# Reading a Nanobody Interface on an Ester Cyclase

Our target is an ester cyclase from Streptomyces albus, possibly just one domain of it: MNDRRFSDLDESVQDELTYNDKVLTRQEYADMIAADIKAVPDLRFDAHLLLTDDDIVACRLWFDCTPTGTLFGQTPTGRRISFGEHVFYRFRAGRIAQVWSLIDRDAVATQLTG

Our starting binder is a nanobody of 122 residues: QVQLQESGGGLVQAGGSLRLSCAAAGRTNIILAIGWFRQAPGKEREFVGTMLWASGKTYYADSVKGRFIISRDNAKNTVYLQMNSLKPEDTAVYYCAALGLFALLGGVPDYWGQGTQVTVSS

Predicted complex (target, then binder):
């Protein structure tokens, strides 16, 4: 059975990784992701660009959702929003060791406030 | 979103070779890596090796380095595990797993196949 699990990163992520230059445990990283996903239960995404060089993967992701909880500091308004994320992953020994993520927070704020 | 199907398992004598296949279907454009794992009865699941999808870069567990080779067929969205110089301790259920690109904060879900049995007789 093929099963997707966002809270179980044991096989995909190092025991500790850097996320935007901060050291996190695997569990702290999983918890951070889970908290944001909870705010956007209808989240859809697509990879608009996916590039690789050696042990680095870089991508541009595009999201569509209607937030039902606080997202990136913004209170939900019932509005449907779309926004981008640029992310770089570096692998070490087959697992993610570094993540750099930049989300278009201004787009989120603008669409939710008005 | 990604479905994986392993095949190619079976019975083989020590010193022999076997090739496993992992066919990926669905939203394969979001796959970052495909890995191989194995689990022998009464043991924890063990990392075998992985391949980054786009670059083809591979990583192997020390226990299989030099004996196992991961390769792929881009036209068929299929990753292979060529297992050479097999030993009885390689006996296990072998799983492929895809590390998928996801969402917010760079989250990466795992997608797993159902597994295929490899038995190495002495």
């Amino acid at each position: 059975m093929n099963d997707r699990r966002f809270s179980d990163l044991d096989e995909s992520v190092q025991d500790e990784l850097t996320y935007n230059d901060k050291v996190l445990t695997r569990q702290e990283y999983a918890d951070m992701i889970a908290a944001d996903i909870k705010a956007v239960p209808d989240l859809r995404f697509d990879a608009h660009l996916l590039l690789t060089d050696d042990d680095i993967v870089a991508c541009r992701l595009w999201f569509d959702c209607t937030p039902t909880g606080t997202l990136f500091g913004q209170t939900p308004t019932g509005r449907r929003i779309s926004f981008g994320e640029h992310v770089f992953y570096r692998f070490r020994a087959g697992r993610i060791a570094q993540v750099w993520s930049l989300i278009d927070r201004d787009a989120v704020a603008t669409q939710l406030t008005g | 979103q990604v479905q994986l199907q392993e095949s190619g398992g079976g019975l083989v004598q020590a010193g022999g070779s076997l090739r496993l296949s992992c066919a990926a279907a669905g939203r394969t454009n979001i796959i970052l890596a495909i890995g191989w794992f194995r689990q022998a009865p009464g043991k924890e699941r063990e990392f075998v090796g992985t391949m980054l999808w786009a670059s083809g870069k591979t990583y192997y567990a020390d226990s299989v380095k030099g004996r196992f080779i991961i390769s792929r067929d881009n036209a068929k969205n299929t990753v292979y595990l060529q297992m050479n110089s097999l030993k009885p301790e390689d006996t296990a259920v072998y799983y492929c797993a895809a590390l998928g690109l996801f969402a917010l904060l760079g989250g990466v879900p795992d997608y797993w196949g159902q597994g295929t049995q490899v038995t190495v007789s002495s």

The site combines a hydrophobic surface, including the target's Ile33, Ile37, Phe45, Leu61, Tyr89 and Phe91, with acidic residues such as Glu11, Asp46 and Asp54. Numbering runs sequentially along each chain, with no antibody scheme. All the structures and binding effects we discuss are predicted by computation, not measured at the bench. Each candidate is made from the best design so far, the baseline, and compared with it.

## 1. K57R

We begin with K57R in CDR2, and the modelled interaction gets weaker. The binder's Lys57 lies against the target's Asp54 and Asp55, forming a salt bridge with Asp54. Arginine keeps the positive charge, but this candidate cannot be placed reliably on the target, so we have no contacts to explain the result. We keep the starting design.

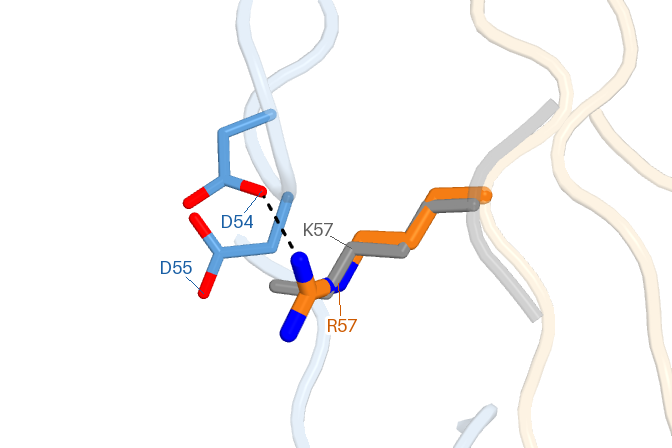
K57R beside the target's Asp54 and Asp55, with the old side chain in gray, the new one in orange and target residues in blue. Here and below, any dashes link polar atoms that lie close in one sampled model; only those that persist from model to model count as bonds in the text.

## 2. L105G, P109Y and D110R

Next come L105G, P109Y and D110R, all in CDR3, and predicted affinity increases. Leu105 touches the target's Met32, Ile33 and Asp36; glycine gives that up, and its backbone hydrogen bonds go to Glu85 and Tyr89 instead of Tyr29 and Glu85. Where Pro109 only grazes the target's Arg5, tyrosine rests against Glu11 and Ser12, with a backbone hydrogen bond to Ser12. Asp110's hydrogen bond to that serine goes, and arginine finds no lasting partner.

The pose shifts too, and the binder's Asn29 gains a hydrogen bond to the target's Asp46. We cannot credit any one mutation, so all three enter the baseline.

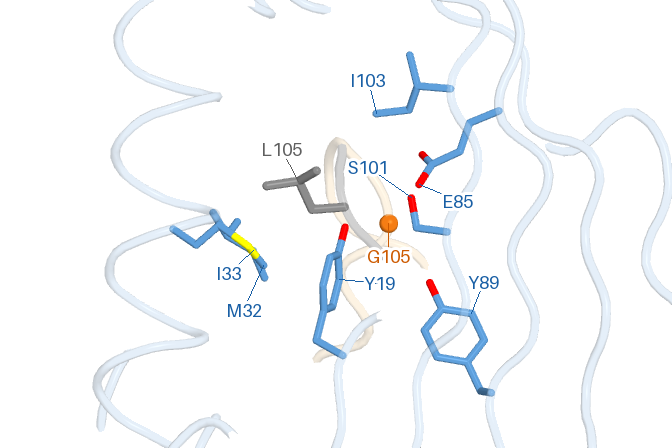
L105G, shown with target residues including Met32, Ile33, Glu85 and Tyr89.

## 3. R27W, K57S and L101F

This candidate combines R27W, K57S and L101F, one in each CDR, and it underperforms in silico. Arg27 forms a salt bridge with the target's Asp46 and a hydrogen bond to the backbone of Phase45's peptide unit; tryptophan holds neither. Serine at 57 loses the salt bridge to Asp54. Phenylalanine at 101 keeps leucine's hydrophobic contacts and adds the target's Leu50. Losing charge pairs plausibly outweighs that addition, though the effects are not separated. The baseline stands.

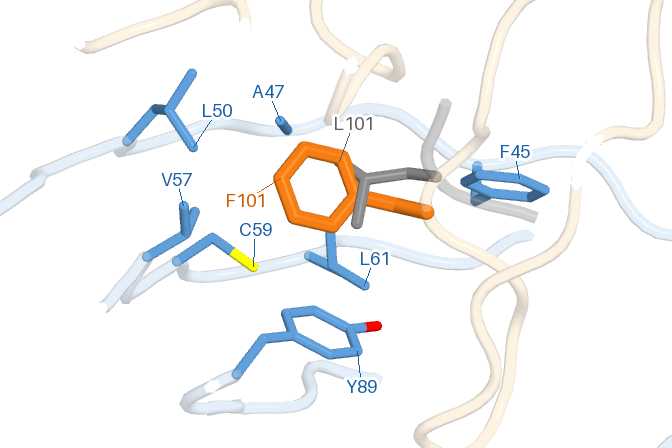
L101F among target residues including Phe45, Leu50, Cys59, Leu61 and Tyr89.

## 4. K57R

On the current baseline, K57R is predicted to be neutral. Arginine keeps the salt bridge to the target's Asp54, though it lets go of Asp55. Either basic side chain can evidently make this pairing, and the contacts do not tell us why the same mutation fares differently in the starting design. Lysine stays.

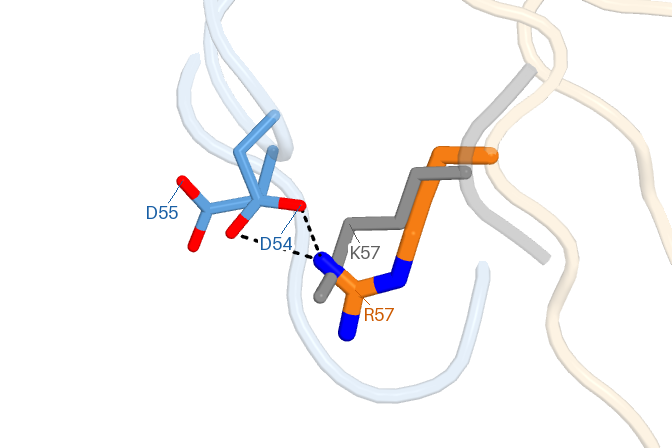
K57R next to the target's Asp54 and Asp55.

## 5. F102W

With F102W in CDR3, predicted affinity is essentially unchanged. Phenylalanine leans on the target's Ile33 and Ile37, and tryptophan does the same. There seems to be room for a larger aromatic ring, but it finds no new partner. We keep Phe102.

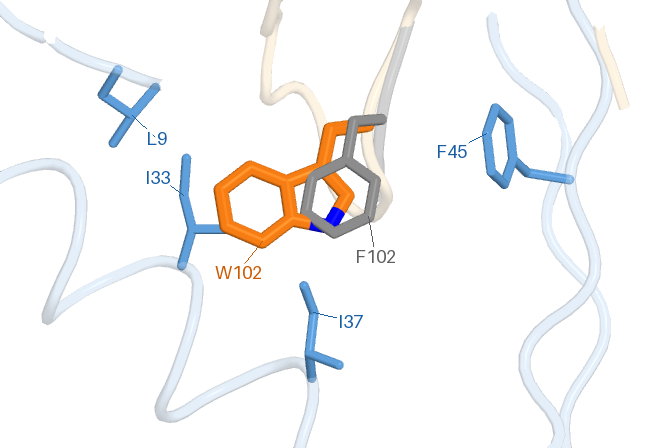
F102W with the target's Leu9, Ile33, Ile37 and Phe45.

## 6. F102S, A103P and Y109P

Together, the CDR3 mutations F102S, A103P and Y109P score below the baseline in the model. Serine at 102 gives up the target's Ile33 and Ile37. Proline at 103 extends alanine's contact with Ile37 to Leu43, Phe45 and Phe63, while proline at 109 loses tyrosine's hold on Glu11 and Ser12. Removing the aromatic side chains may cost more than Pro103 recovers, but we cannot apportion the blame. None is retained.

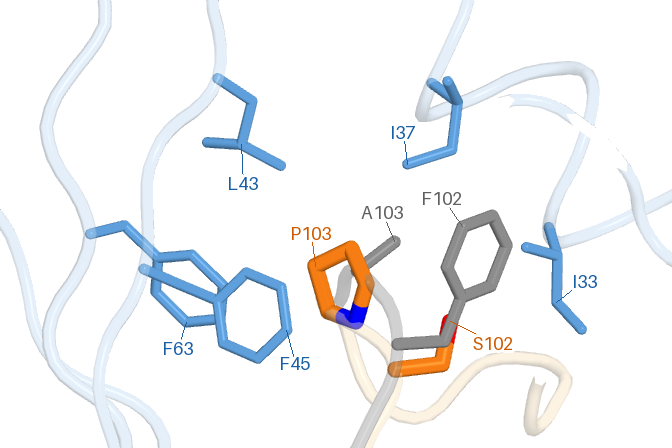
A103P and F102S near the target's Ile33, Ile37, Leu43, Phe45 and Phe63.

## 7. L32T

In CDR1, L32T is predicted to be deleterious. Leucine sits against the ring of the target's Tyr89, whereas the shorter, more polar threonine touches Val57. Contacts rearrange elsewhere, with the binder's Leu101 losing the target's Phe45. A reasonable inference is that this hydrophobic patch suits leucine's longer reach, and Leu32 remains.

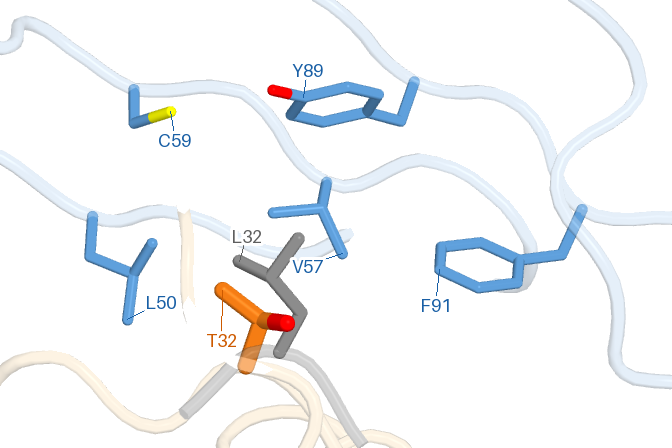
L32T with the target's Leu50, Val57, Cys59, Tyr89 and Phe91.

## 8. A54Y

Now A54Y, in CDR2: the modelled interaction is about as strong as before. Alanine touches the target's Thr52, and tyrosine keeps that contact while also reaching Leu50. So the position accommodates a much larger side chain, but notice that extra contact need not raise predicted affinity. We stay with alanine.

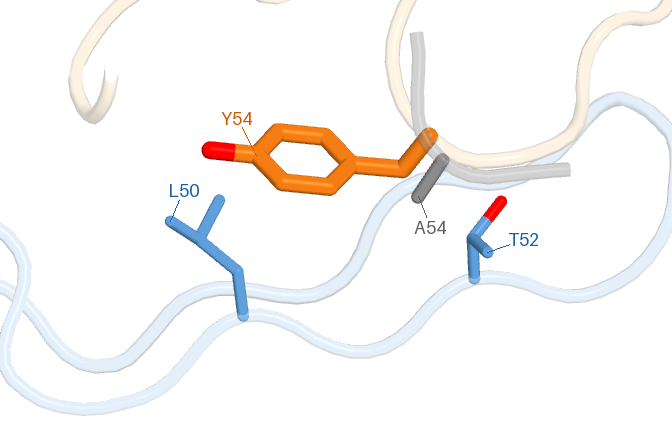
A54Y beside the target's Leu50 and Thr52.

## 9. I30P

When we make I30P in CDR1, predicted affinity decreases. Ile30 only brushes the target's Phe45, Asp46 and Ala47, and proline actually settles against Ala47. But look at its neighbours in the binder: Arg27 loses its bonds to Phe45 and Asp46, and Asn29 loses its hydrogen bond to Asp46. Proline restricts the backbone and may pull this polar network out of register. Isoleucine stays.

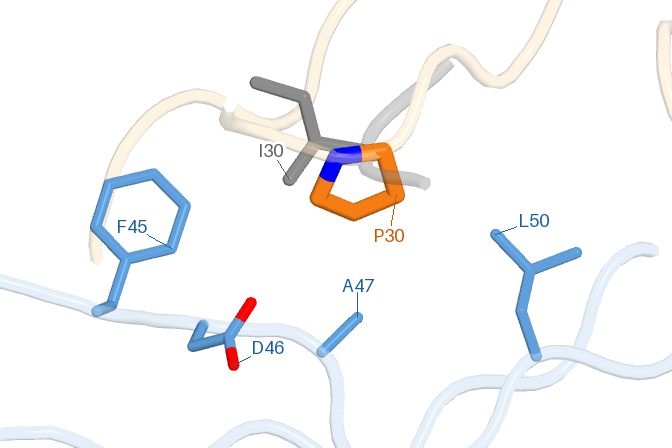
I30P with the target's Phe45, Asp46, Ala47 and Leu50.

## 10. G106A

The CDR3 mutation G106A makes the modelled interaction much stronger. Glycine offers a backbone hydrogen bond to the target's Tyr89; alanine instead presses against Ile33. The binder's Gly105 also loses its hydrogen bond to the target's Glu85, and Leu101 loses touch with Cys59.

Why might one methyl group outweigh all that? It probably covers a hydrophobic spot, and it may also steady a flexible run of glycines. Ala106 joins the baseline.

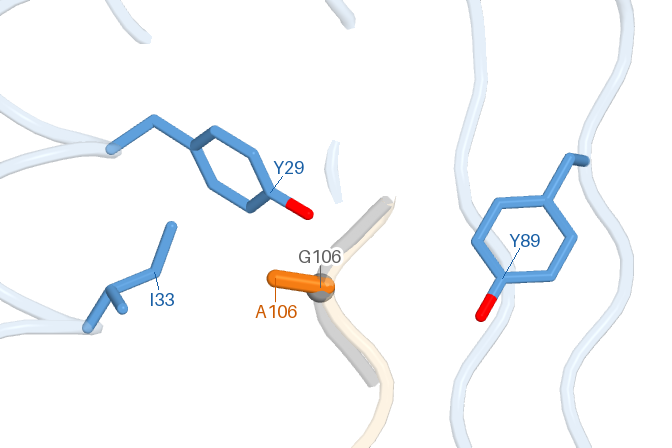
G106A with the target's Tyr29, Ile33 and Tyr89.

## 11. R110F

Further along CDR3, R110F underperforms in silico. Arg110 has no persistent target contact, while phenylalanine lies against Glu11 and Ser12. Elsewhere, though, hydrophobic contacts disappear, including those from the binder's Phe102 and Leu104 to the target's Ile33 and Phe83. Perhaps the ring disturbs the loop, or a positive charge simply suits this acidic neighbourhood better. We keep arginine.

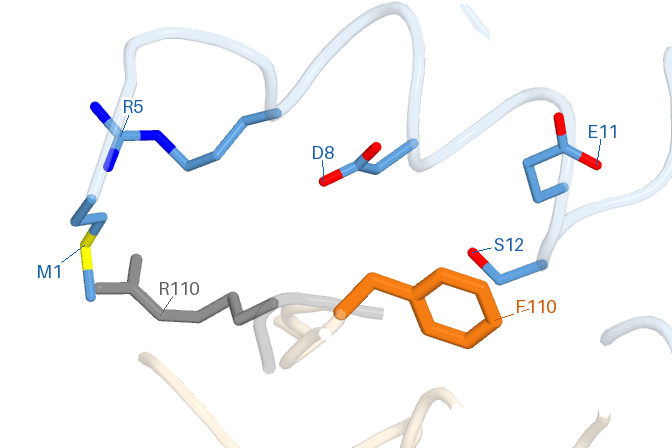
R110F near target residues including Asp8, Glu11 and Ser12.

## 12. Y59F

Y59F, in CDR2, makes no real difference to predicted affinity. Both side chains rest on the target's Phe91, Ala93 and Gly94, which suggests that the ring does the work and the hydroxyl is dispensable. The binder's framework Trp112 also picks up the target's Asp8, without a net predicted benefit. Tyr59 stays.

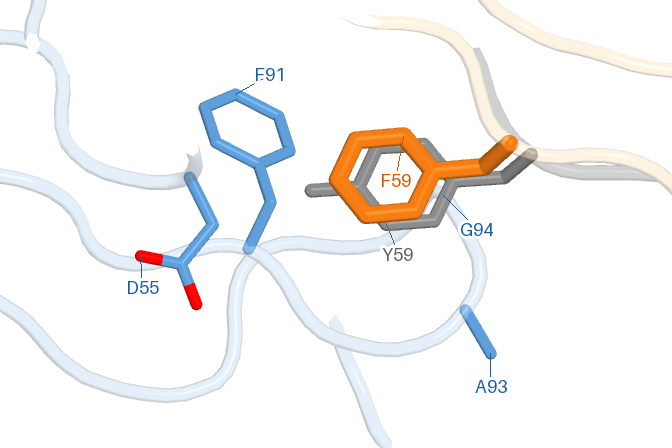
Y59F with the target's Asp55, Phe91, Ala93 and Gly94.

## 13. N29D, L99R and Y109F

Here we combine N29D in CDR1 with L99R and Y109F in CDR3, and predicted affinity decreases sharply. Asn29's hydrogen bond to the target's Asp46 gives way to a close meeting of negative charges. Leu99 contacts the target's Ser12 and Phe91, but arginine merely skims the area around Phe91. Phenylalanine at 109 fails to keep tyrosine's contacts with Glu11 and Ser12.

The pose shifts, and the binder's framework Arg45 loses its salt bridge to Glu11. Each mutation is a plausible culprit, and none goes forward.

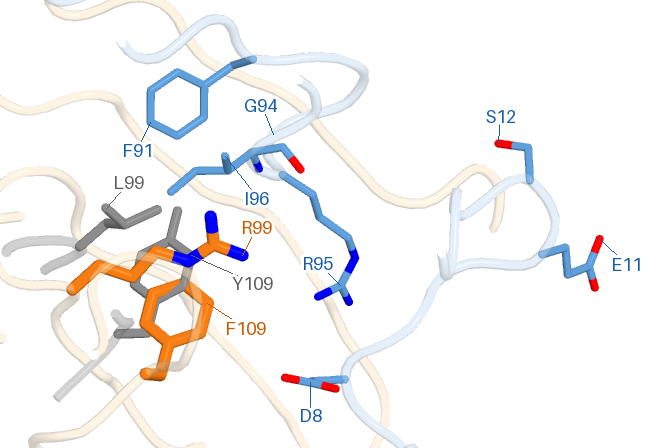
L99R and Y109F with target residues including Glu11, Ser12, Phe91 and Ile96.

## 14. I30V

Back in CDR1, I30V scores below the baseline in the model. In this baseline Ile30 makes firm contact with the target's Phe45. Valine, one carbon shorter, only grazes Phe45, Asp46 and Ala47. With no other contact changes, lost reach is the likely explanation. We keep isoleucine, which has fared better than both proline and valine.

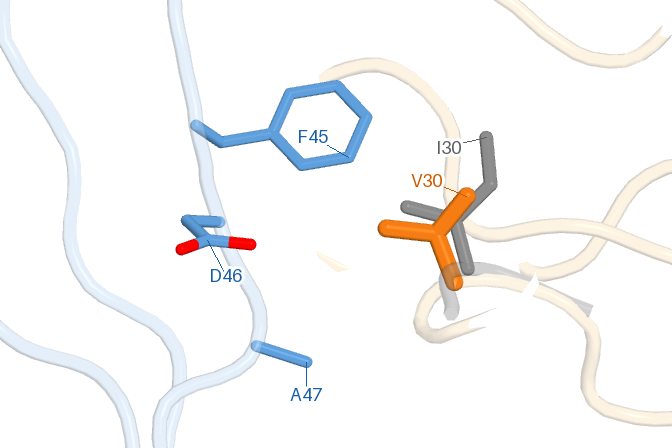
I30V beside the target's Phe45, Asp46 and Ala47.

## 15. L101P

L101P, in CDR3, is predicted to be beneficial. Proline retains leucine's contacts with the target's Phe45 and Leu61 but drops Tyr89. The loop around it resettles: the binder's Phe102 moves from Ile33 and Ile37 to Phe45, Leu104 trades Phe72 for Ile37, and Ala106 gains Tyr29. We might infer that proline's rigid ring supports a better-fitting loop shape. Pro101 enters the baseline.

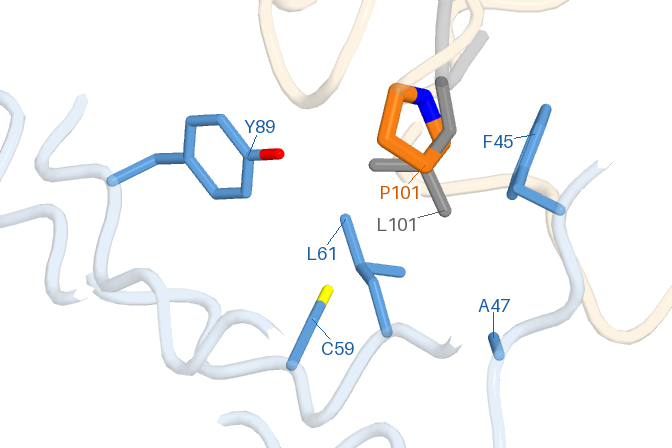
L101P with target residues including Phe45, Leu61 and Tyr89.

## 16. F102Y

With F102Y in CDR3, the modelled interaction gets weaker. Phenylalanine lies against the target's Phe45, while tyrosine contacts Phe6 instead. Size alone seems an unlikely cause, since tryptophan is tolerated here, albeit on an earlier baseline. The hydroxyl may sit poorly in these hydrophobic surroundings, and contacts gained elsewhere do not compensate. Phe102 stays.

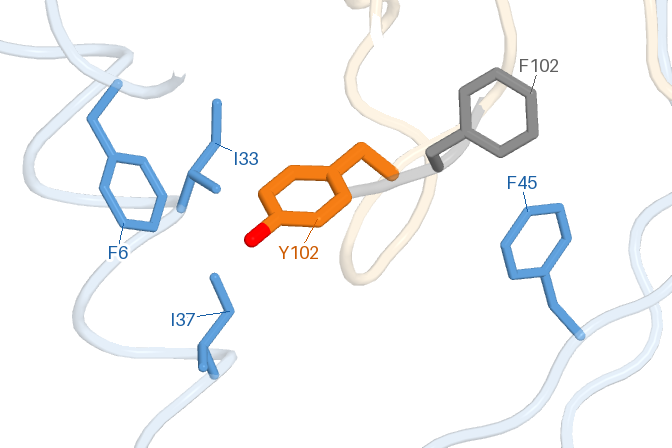
F102Y with the target's Phe6, Ile33, Ile37 and Phe45.

## What this target wants

The best design is candidate 15, carrying L101P, L105G, G106A, P109Y and D110R, all in CDR3. Its modelled interface is confident, and its predicted affinity is far above that of the start.

Here is its sequence: QVQLQESGGGLVQAGGSLRLSCAAAGRTNIILAIGWFRQAPGKEREFVGTMLWASGKTYYADSVKGRFIISRDNAKNTVYLQMNSLKPEDTAVYYCAALGPFALGAGVYRYWGQGTQVTVSS

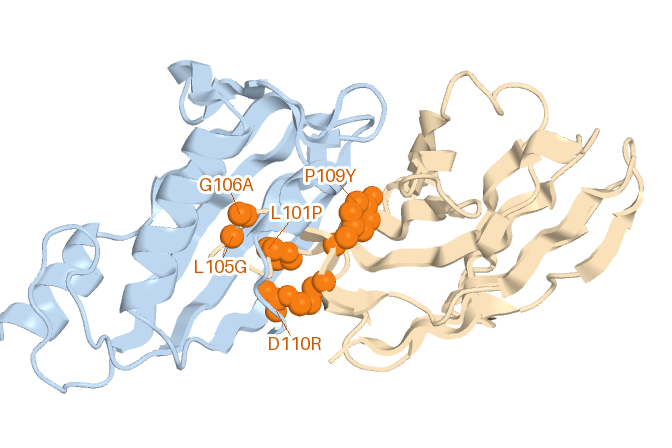
The final complex, with the target in pale blue, the binder in pale orange and side chains that differ from the start as orange spheres.

The predictions favor a compact CDR3 presenting hydrophobic side chains. The binder's Pro101 and Phe102 meet the target's Phe45, Leu104 lies against Ile37, Leu43 and Phe63, and Ala106, the clearest single predicted gain, covers Tyr29 and Ile33. Gly105 bonds through its backbone to the target's Tyr89, and Tyr109 rests on Glu11 and Ser12, although neither is tested alone.

Around that core, the models favor aliphatic side chains with enough reach: Ile30 for the target's Phe45, and Leu32 for Tyr89. The target's Phe91 is met by Leu99 and by an aromatic ring at binder position 59, either tyrosine or phenylalanine. The acidic residues appear to want complementary partners, with Arg27 and Asn29 facing the target's Asp46 and a basic residue at binder position 57 facing Asp54.

The predictions argue against shortening binder residues 30 or 32, putting proline at 30, tyrosine at 102 or phenylalanine at 110. Less certainly, because those mutations come in groups, they discourage removing the salt bridges, placing an acid beside the target's Asp46, or putting a charge at binder position 99. Added bulk at binder positions 54 and 102 brings no predicted gain, so fit appears to matter more than size.